# A nanobody against a cellobiose-specific IIA component

Our target was the cellobiose-specific IIA component of the PTS system, from Bacillota.

Target sequence: MEDNNQFSEENVKNTMNIILNAGDARDFISKALDDVANSNYDNAKENMKKANEKLVKAHRLQTKKIQEEAEGKPIQYSVLFTHAQDTLMTINTEYNLANHLIKIFEKRDCQCKGDLNEKK

Starting nanobody, numbered sequentially along the chain: QVQLVESGGGSVQAGGSLRLSCAASGVTDYIDVMGWFRQAPGKQREFVAAILVAYGATYYADSVKGRFTITRDNAKNTMYLQMDSLKPEDTAVYYCNAIIRDSRGKATEYWGQGTQVTVSS

Backbone model:
């Protein structure tokens, strides 16, 4: 059974919002990596929290589509949704990598400053 | 500074045709998605058509499928909406819309000012 105009329009709007929220997350990830380059690790972590908030919004919109499929509604394949999903997954990978990079460089900066003798 | 400028609106008799244009300027990296939305008096803005710029894939609202065609001229950063077999129900302000990425990957949504399309019985 083919869903018509109303369902398709809501899916397009939700799909565009996935792209927009994922893009906002990428902007914060980029700012966090700029912070790492300047050894501003607290700022980097704050920007990563903001990125995560945007990723959570984007994932909620993706989950809404999955929930509709699980309820047995007809699936209408959309190249626009596929593009949004690829965008979200790629940026989610960048988020995970950026978290690892923050940890790596913060640890290396700590070792360079010779702070091995904290209070014992 | 990104600007979207629509043109080509006007009045036409039912069954007639119009071609809308949307020119994008100030794009610093690339346009991800371009599209058209419309708003009739007293109604919410609704989706009409979109194009995924890199892939050339198009998507249409069911109410316009087979009558409207979205195309893009890559050389001019201009998108077109060819509207055929127009009906009075197509009367609305038509807005150009784009999702444009900057060099950092931030995606921002932009809207044109709108162009009026009026279809008489």
């Amino acid at each position: 059974m083919e869903d018509n105009n109303q369902f398709s329009e809501e899916n397009v709007k939700n799909t565009m919002n996935i792209i927009l929220n994922a893009g906002d997350a990428r902007d914060f990830i980029s700012k966090a990596l700029d912070d790492v380059a300047n050894s501003n690790y607290d700022n980097a972590k704050e920007n990563m929290k903001k990125a995560n908030e945007k990723l959570v919004k984007a994932h909620r919109l993706q989950t809404k589509k999955i929930q509709e499929e699980a309820e047995g509604k007809p699936i209408q394949y959309s190249v626009l949704f596929t593009h949004a999903q690829d965008t979200l997954m790629t940026i989610n990978t960048e988020y995970n990598l950026a978290n690892h990079l923050i940890k790596i460089f913060e640890k290396r900066d700590c070792q360079c400053k010779g702070d091995l003798n904290e209070k014992k | 500074q990104v600007q979207l400028v629509e043109s080509g609106g006007g009045s036409v008799q039912a069954g007639g045709s119009l071609r809308l244009s949307c020119a994008a300027s100030g794009v610093t990296d690339y346009i991800d998605v371009m599209g058209w939305f419309r708003q009739a008096p007293g109604k919410q803005r609704e989706f009409v058509a979109a194009i995924l710029v890199a892939y050339g894939a198009t998507y249409y609202a069911d109410s316009v499928k087979g009558r409207f065609t979205i195309t893009r001229d890559n050389a001019k950063n201009t998108m077109y909406l060819q509207m055929d077999s127009l009906k009075p129900e197509d009367t609305a302000v038509y807005y150009c819309n784009a999702i444009i990425r900057d060099s950092r990957g931030k995606a921002t949504e932009y809207w044109g000012q709108g162009t009026q399309v009026t279809v008489s019985s």

Every structure and every verdict on binding here came from a model of the interface, not from a measurement.

## Variant 1

With A57->S/K106->R/E109->Q, the baseline, our starting nanobody, remained the better predicted binder. The binder's A57, in CDR2, had rested against the target's V79, while K106 and E109, in CDR3, lay against D27 and L20. The variant could not be placed reliably on the target, so even these mild mutations had a cost that we could not assign to any one of them.

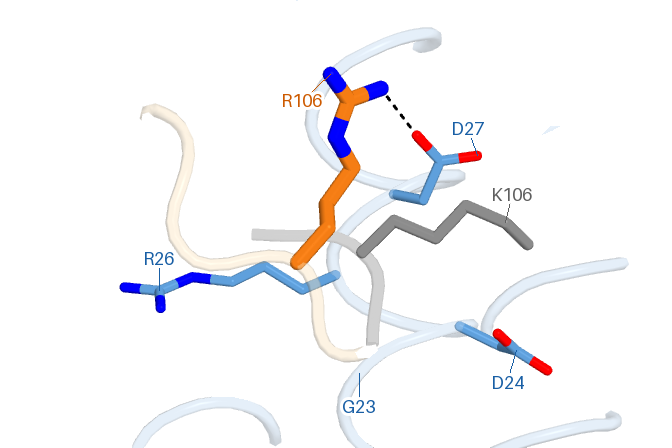
K106->R, with the old side chain in gray, the new one in orange, and target G23, D24, R26 and D27 in blue. In every panel, a dashed line is a polar contact in that particular model; the discussion ignores those that don't recur across predictions.

## Variant 2

What L52->R did to predicted binding was reduce it. This CDR2 leucine had nestled against the target's V79, L80 and H83, and with arginine the binding mode became uncertain. A long, charged side chain probably suited that largely greasy patch poorly.

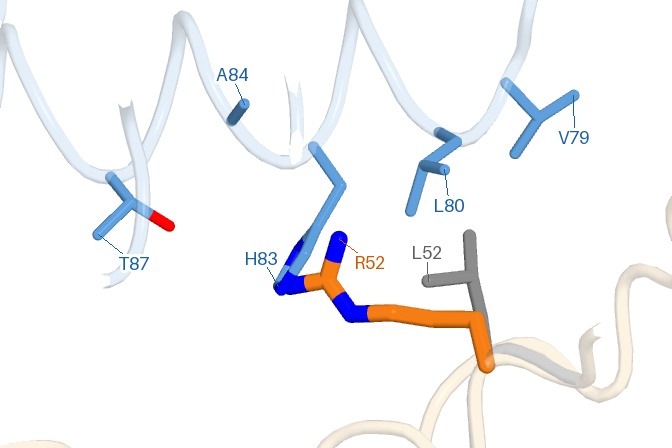
L52->R laid onto the earlier pose, with target V79, L80 and H83.

## Variant 3

Next came D32->K/L52->F, and modelled binding deteriorated. The binder's D32, in CDR1, had hydrogen-bonded to the target's H83, which L52 also touched. No dependable complex emerged. Lysine cannot accept a hydrogen bond, and phenylalanine may have been too bulky, but either mutation could have been responsible.

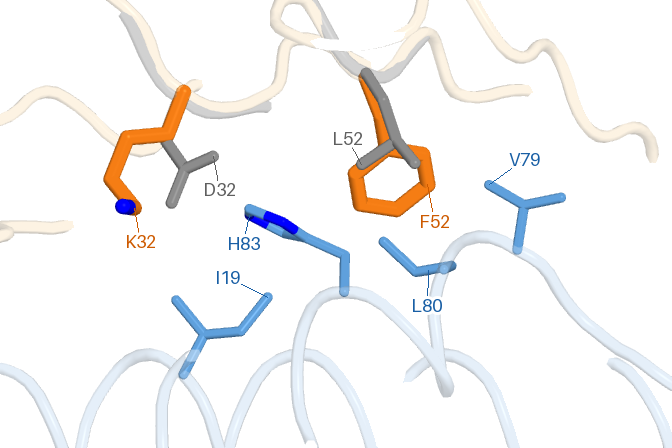
D32->K/L52->F laid onto the earlier pose, with target I19, V79, L80 and H83.

## Variant 4

Against the same baseline, R104->E lowered predicted affinity. This CDR3 arginine had formed a salt bridge with the target's D27, hydrogen-bonded to S30 and leaned on K31. The variant's position was unresolved, but we can infer the problem: glutamate would put a negative charge opposite an aspartate.

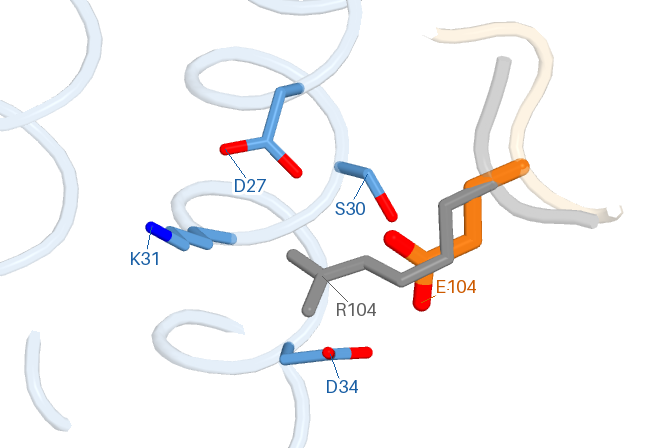
R104->E, with target D27, S30, K31 and D34.

## Variant 5

L52->W/R104->D also left the baseline as the stronger binder in the prediction. It put a large ring where leucine had met the target's V79, L80 and H83, and an acid where arginine had paired with D27. The model found no convincing arrangement, and both mutations were plausible causes.

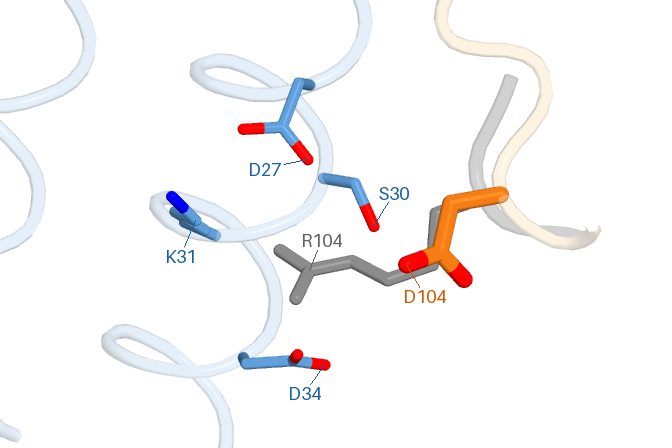
R104->D, with target D27, S30, K31 and D34.

## Variant 6

The computed effect of I99->N/R101->T was to weaken binding. In CDR3, I99 had covered the target's hydrophobic M16, I19 and L20, while R101 sat near the like-charged R26. No trustworthy complex came back. Any relief from that repulsion may have been outweighed by losing the nonpolar isoleucine.

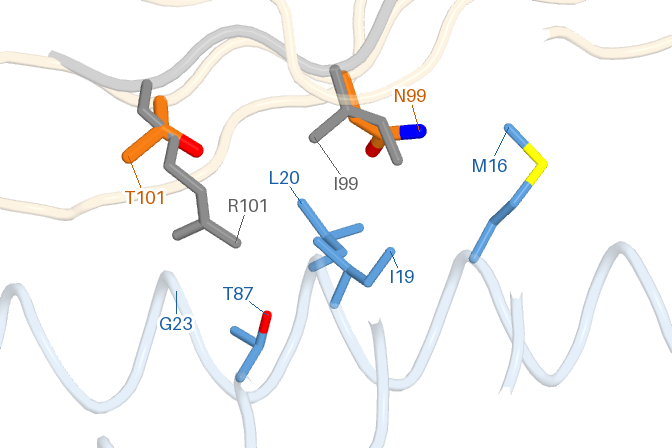
I99->N/R101->T, with target M16, I19, L20, G23 and T87.

## Variant 7

For Y59->L/I99->P, predicted binding declined. The binder's Y59, in CDR2, had touched the target's V12, and I99 had lain over M16, I19 and L20. Both replacements were nonpolar, yet the placement became doubtful. Proline might have distorted the CDR3 backbone, though it was not tested alone.

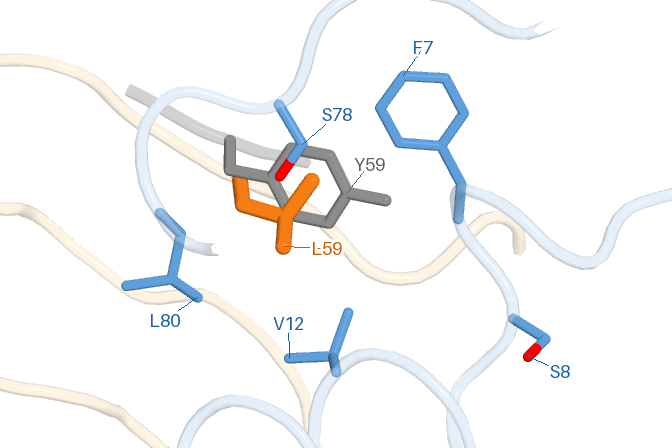
Y59->L, with target F7, V12, S78 and L80.

## Variant 8

Relative to the baseline, D32->Y lowered the expected affinity. Aspartate had both touched and hydrogen-bonded to the target's H83, whereas tyrosine yielded no credible binding mode. Since this mutation came alone, it suggested that a compact acid suited that histidine better than a large ring.

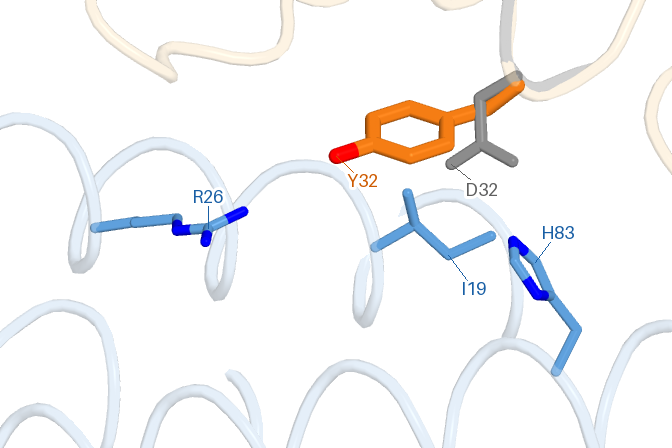
D32->Y laid onto the earlier pose, with target I19, R26 and H83.

## Variant 9

With Y55->E, the baseline was outperformed as a predicted binder. This CDR2 position only grazed the target's H83, both as tyrosine and as glutamate, so the contacts did not explain the gain. We carried E55 forward in the new baseline.

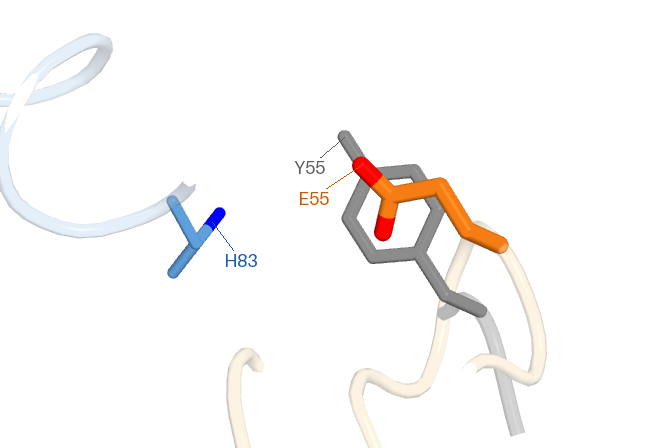
Y55->E, with target H83.

## Variant 10

What L52->W/I99->W did to modelled binding was reduce it sharply. In the new baseline, L52 met the target's V79 and H83, and I99 met M16, I19 and L20. With tryptophan at both, the nanobody could not be positioned with any certainty. Being hydrophobic was apparently not enough, and the rings may have crowded the interface.

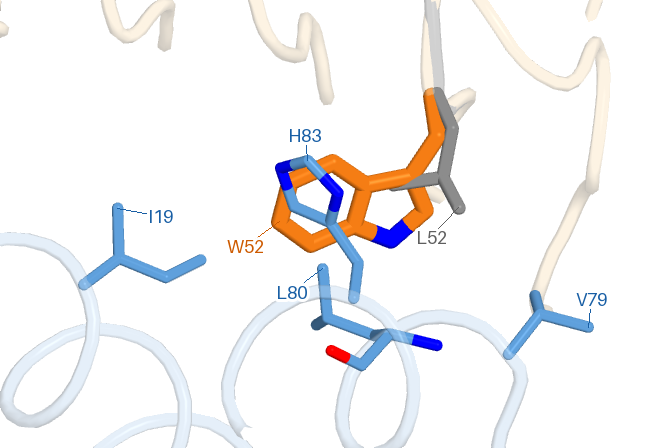
L52->W laid onto the earlier pose, with target I19, V79, L80 and H83.

## Variant 11

Then came Y59->D/A107->F, and predicted binding improved. Y59 had by now been lying against the target's S78 and L80. Aspartate touched F7, S78 and V79 and hydrogen-bonded to the backbone of V79 and L80, where a carboxylate can accept bonds from amide groups.

In CDR3, A107 had reached only the target's L20. Phenylalanine spread across I19, L20, G23 and T87, plausibly using the room that glycine leaves on a helix. The framework's F47 lost a backbone hydrogen bond to the target's E9. Neither mutation could claim the gain alone, and both entered the baseline.

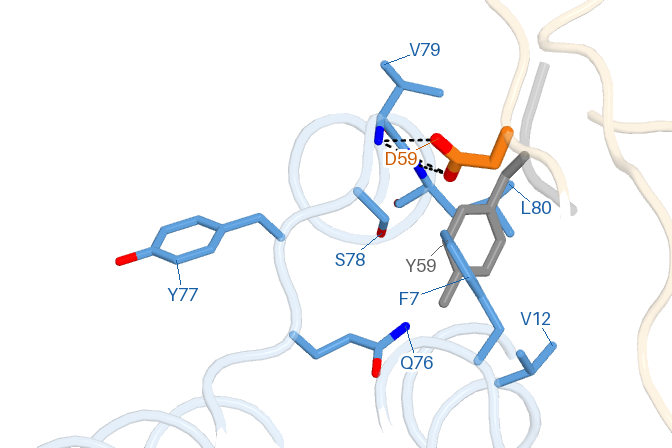
Y59->D, with target F7, S78, V79 and L80.

## Variant 12

From that baseline, D32->W/G105->I greatly lowered predicted affinity. D32 had held its hydrogen bond to the target's H83, while G105, in CDR3, had only brushed G23 and R26. The new contacts were too uncertain to read. Losing the acid and restricting a flexible glycine position could each have hurt.

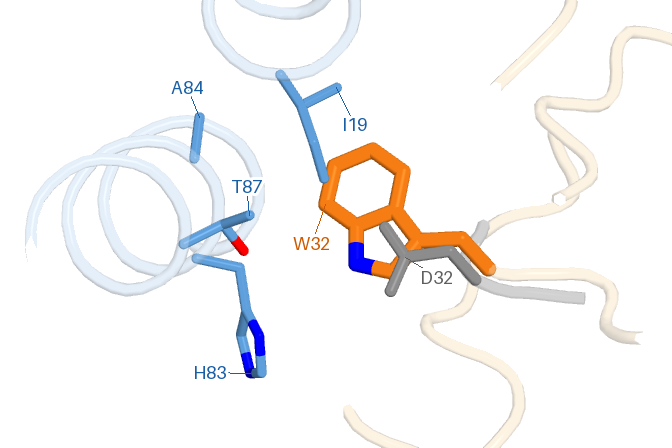
D32->W, with target I19, H83, A84 and T87.

## Variant 13

With D59->Y/F107->E, the baseline stayed ahead in computed binding. The restored tyrosine touched only the target's S78, giving up the backbone hydrogen bonds to V79 and L80. Glutamate at 107 still met I19, L20 and G23, but lost T87 and brought charge to a nonpolar surface. The binder's F47 regained its bond to E9 and let go of F7. Both mutated sites may have contributed to the decline.

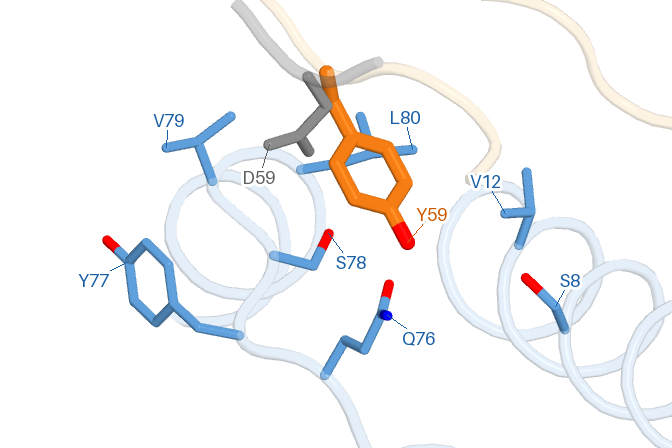
D59->Y, with target S78, V79 and L80.

## Variant 14

The predicted effect of V33->I/N97->Q/E109->K was to improve binding. In CDR1, V33 had only skimmed the target's M16, I19, L80 and H83, and the slightly larger isoleucine settled against M16, L80 and H83. In CDR3, position 97 stayed in faint contact with M16, position 109 loosened its hold on L20, and I99 lost I19.

Better filling at 33 was a reasonable explanation, but no variant isolated it. All three mutations joined the baseline.

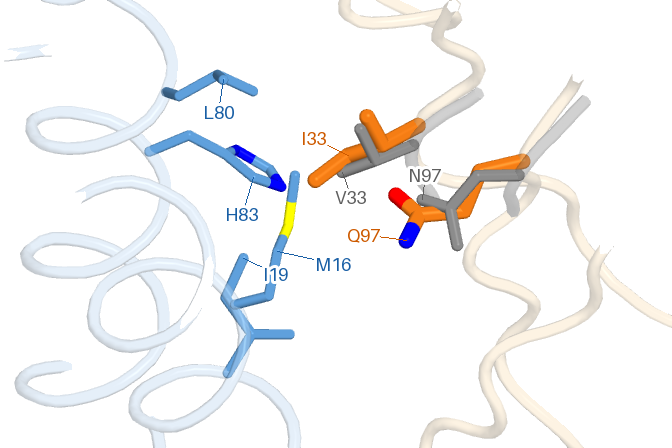
V33->I and N97->Q, with target M16, I19, L80 and H83.

## Variant 15

For D59->Y/Q97->N/F107->Y, modelled binding deteriorated badly. D59 had been hydrogen-bonding to the target's S78 and the backbone of V79 and L80. Tyrosine kept only the L80 bond, trading contact with F7, S78 and V79 for V12. N97 lost its slight touch on M16, and Y107 kept I19, G23 and T87 but lost L20.

Elsewhere, the binder's I33, F37 and F47 lost H83, V12 and F7, respectively. F47 gained E9 and E55 gained V79, but E46 approached the like-charged E9. These scattered changes suggested that the whole nanobody had shifted.

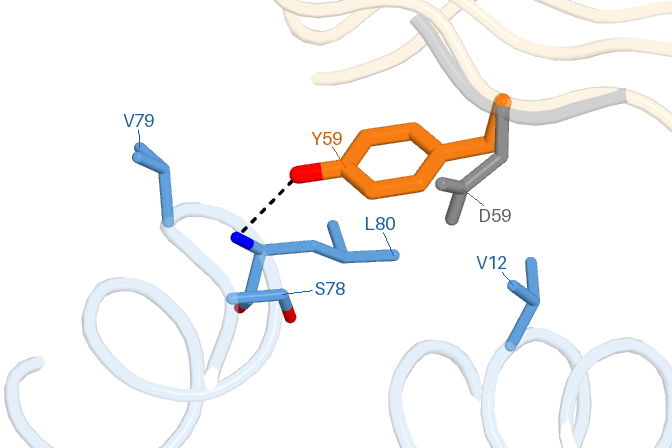
D59->Y, with the old binder laid onto the new pose and target V12, S78, V79 and L80.

## Variant 16

Compared with the baseline, A50->I/R104->Q/G105->A cut predicted affinity steeply. A50, in CDR2, had sat against the target's L80, and G105 had skirted G23 and R26. R104 had formed salt bridges with D27 and D34 and a hydrogen bond with S30. No reliable complex was found. Neutral glutamine could not replace those charge pairs, and added bulk at the two small positions may have compounded the loss.

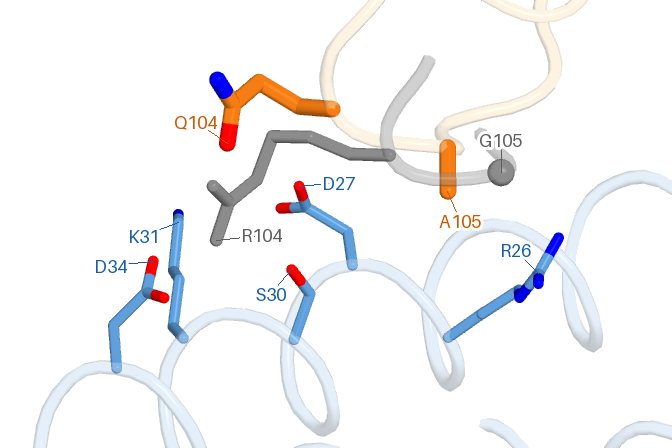
R104->Q and G105->A, with target R26, D27, S30 and D34.

## Variant 17

D59->W/R104->E/F107->L left the baseline by far the better predicted binder. It removed the aspartate bonded to the target's S78, V79 and L80, reversed the charge facing D27 and D34, and shrank the side chain covering I19, L20, G23 and T87. With so much disturbed and the placement unclear, we could not divide up the blame.

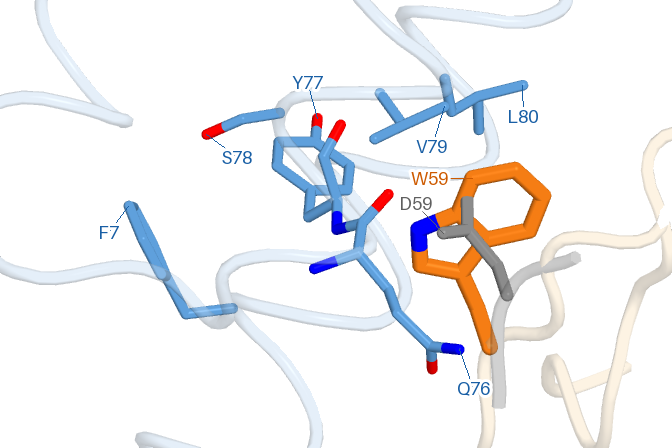
D59->W, with target F7, S78, V79 and L80.

## Variant 18

What L52->I/G105->Q did to expected binding was reduce it. Isoleucine kept leucine's contacts with the target's V79 and H83 and added L80. Glutamine rested against R26, which glycine had only brushed, and the binder's I99 gained L20. These added contacts did not explain the decline, and the baseline stood.

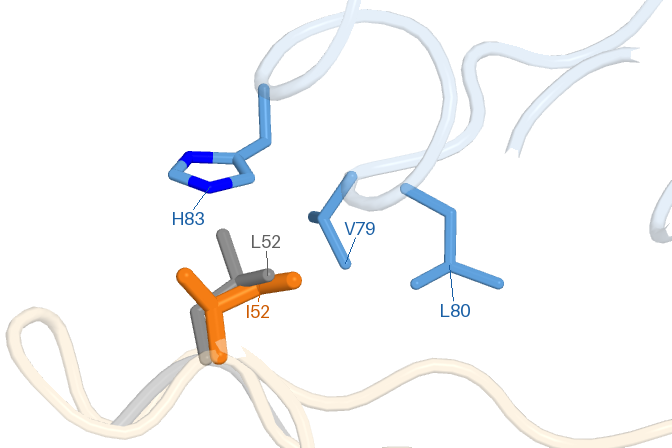
L52->I, with target V79, L80 and H83.

## What this target wants from a binder

The best design was variant 14, carrying V33->I/Y55->E/Y59->D/N97->Q/A107->F/E109->K. It was predicted to bind far better than the start, with a confidently modelled interface.

Final sequence: QVQLVESGGGSVQAGGSLRLSCAASGVTDYIDIMGWFRQAPGKQREFVAAILVAEGATDYADSVKGRFTITRDNAKNTMYLQMDSLKPEDTAVYYCQAIIRDSRGKFTKYWGQGTQVTVSS

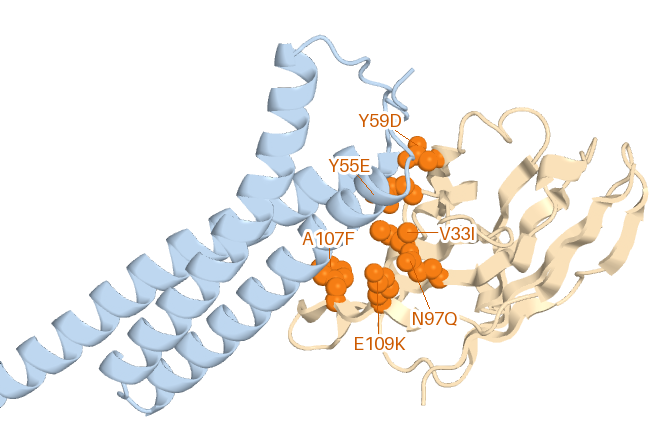
The final complex, with the target in pale blue, the binder in pale orange, and side chains that differ from the start as orange spheres.

So what did the predictions favor? First, nonpolar side chains of the right size on the target's helices. The binder's I33, A50, L52, A57 and I99 covered M16, V79, L80 and H83. F107 spanned I19, L20, G23 and T87, while the framework's F37 and F47 met V12.

Second, they favored well-placed polar anchors: D32 for the target's H83, D59 for S78 and the backbone of V79 and L80, and a positive R104 for D27, D34 and S30. Glutamate was also preferred to tyrosine at binder position 55, for no evident structural reason.

The clearest things to avoid, by single mutations, were arginine at 52, tyrosine at 32 and glutamate at 104. Large rings at 52, replacements for I99 or G105, and giving up D59 or F107 also accompanied weaker predicted binding, though always alongside other mutations.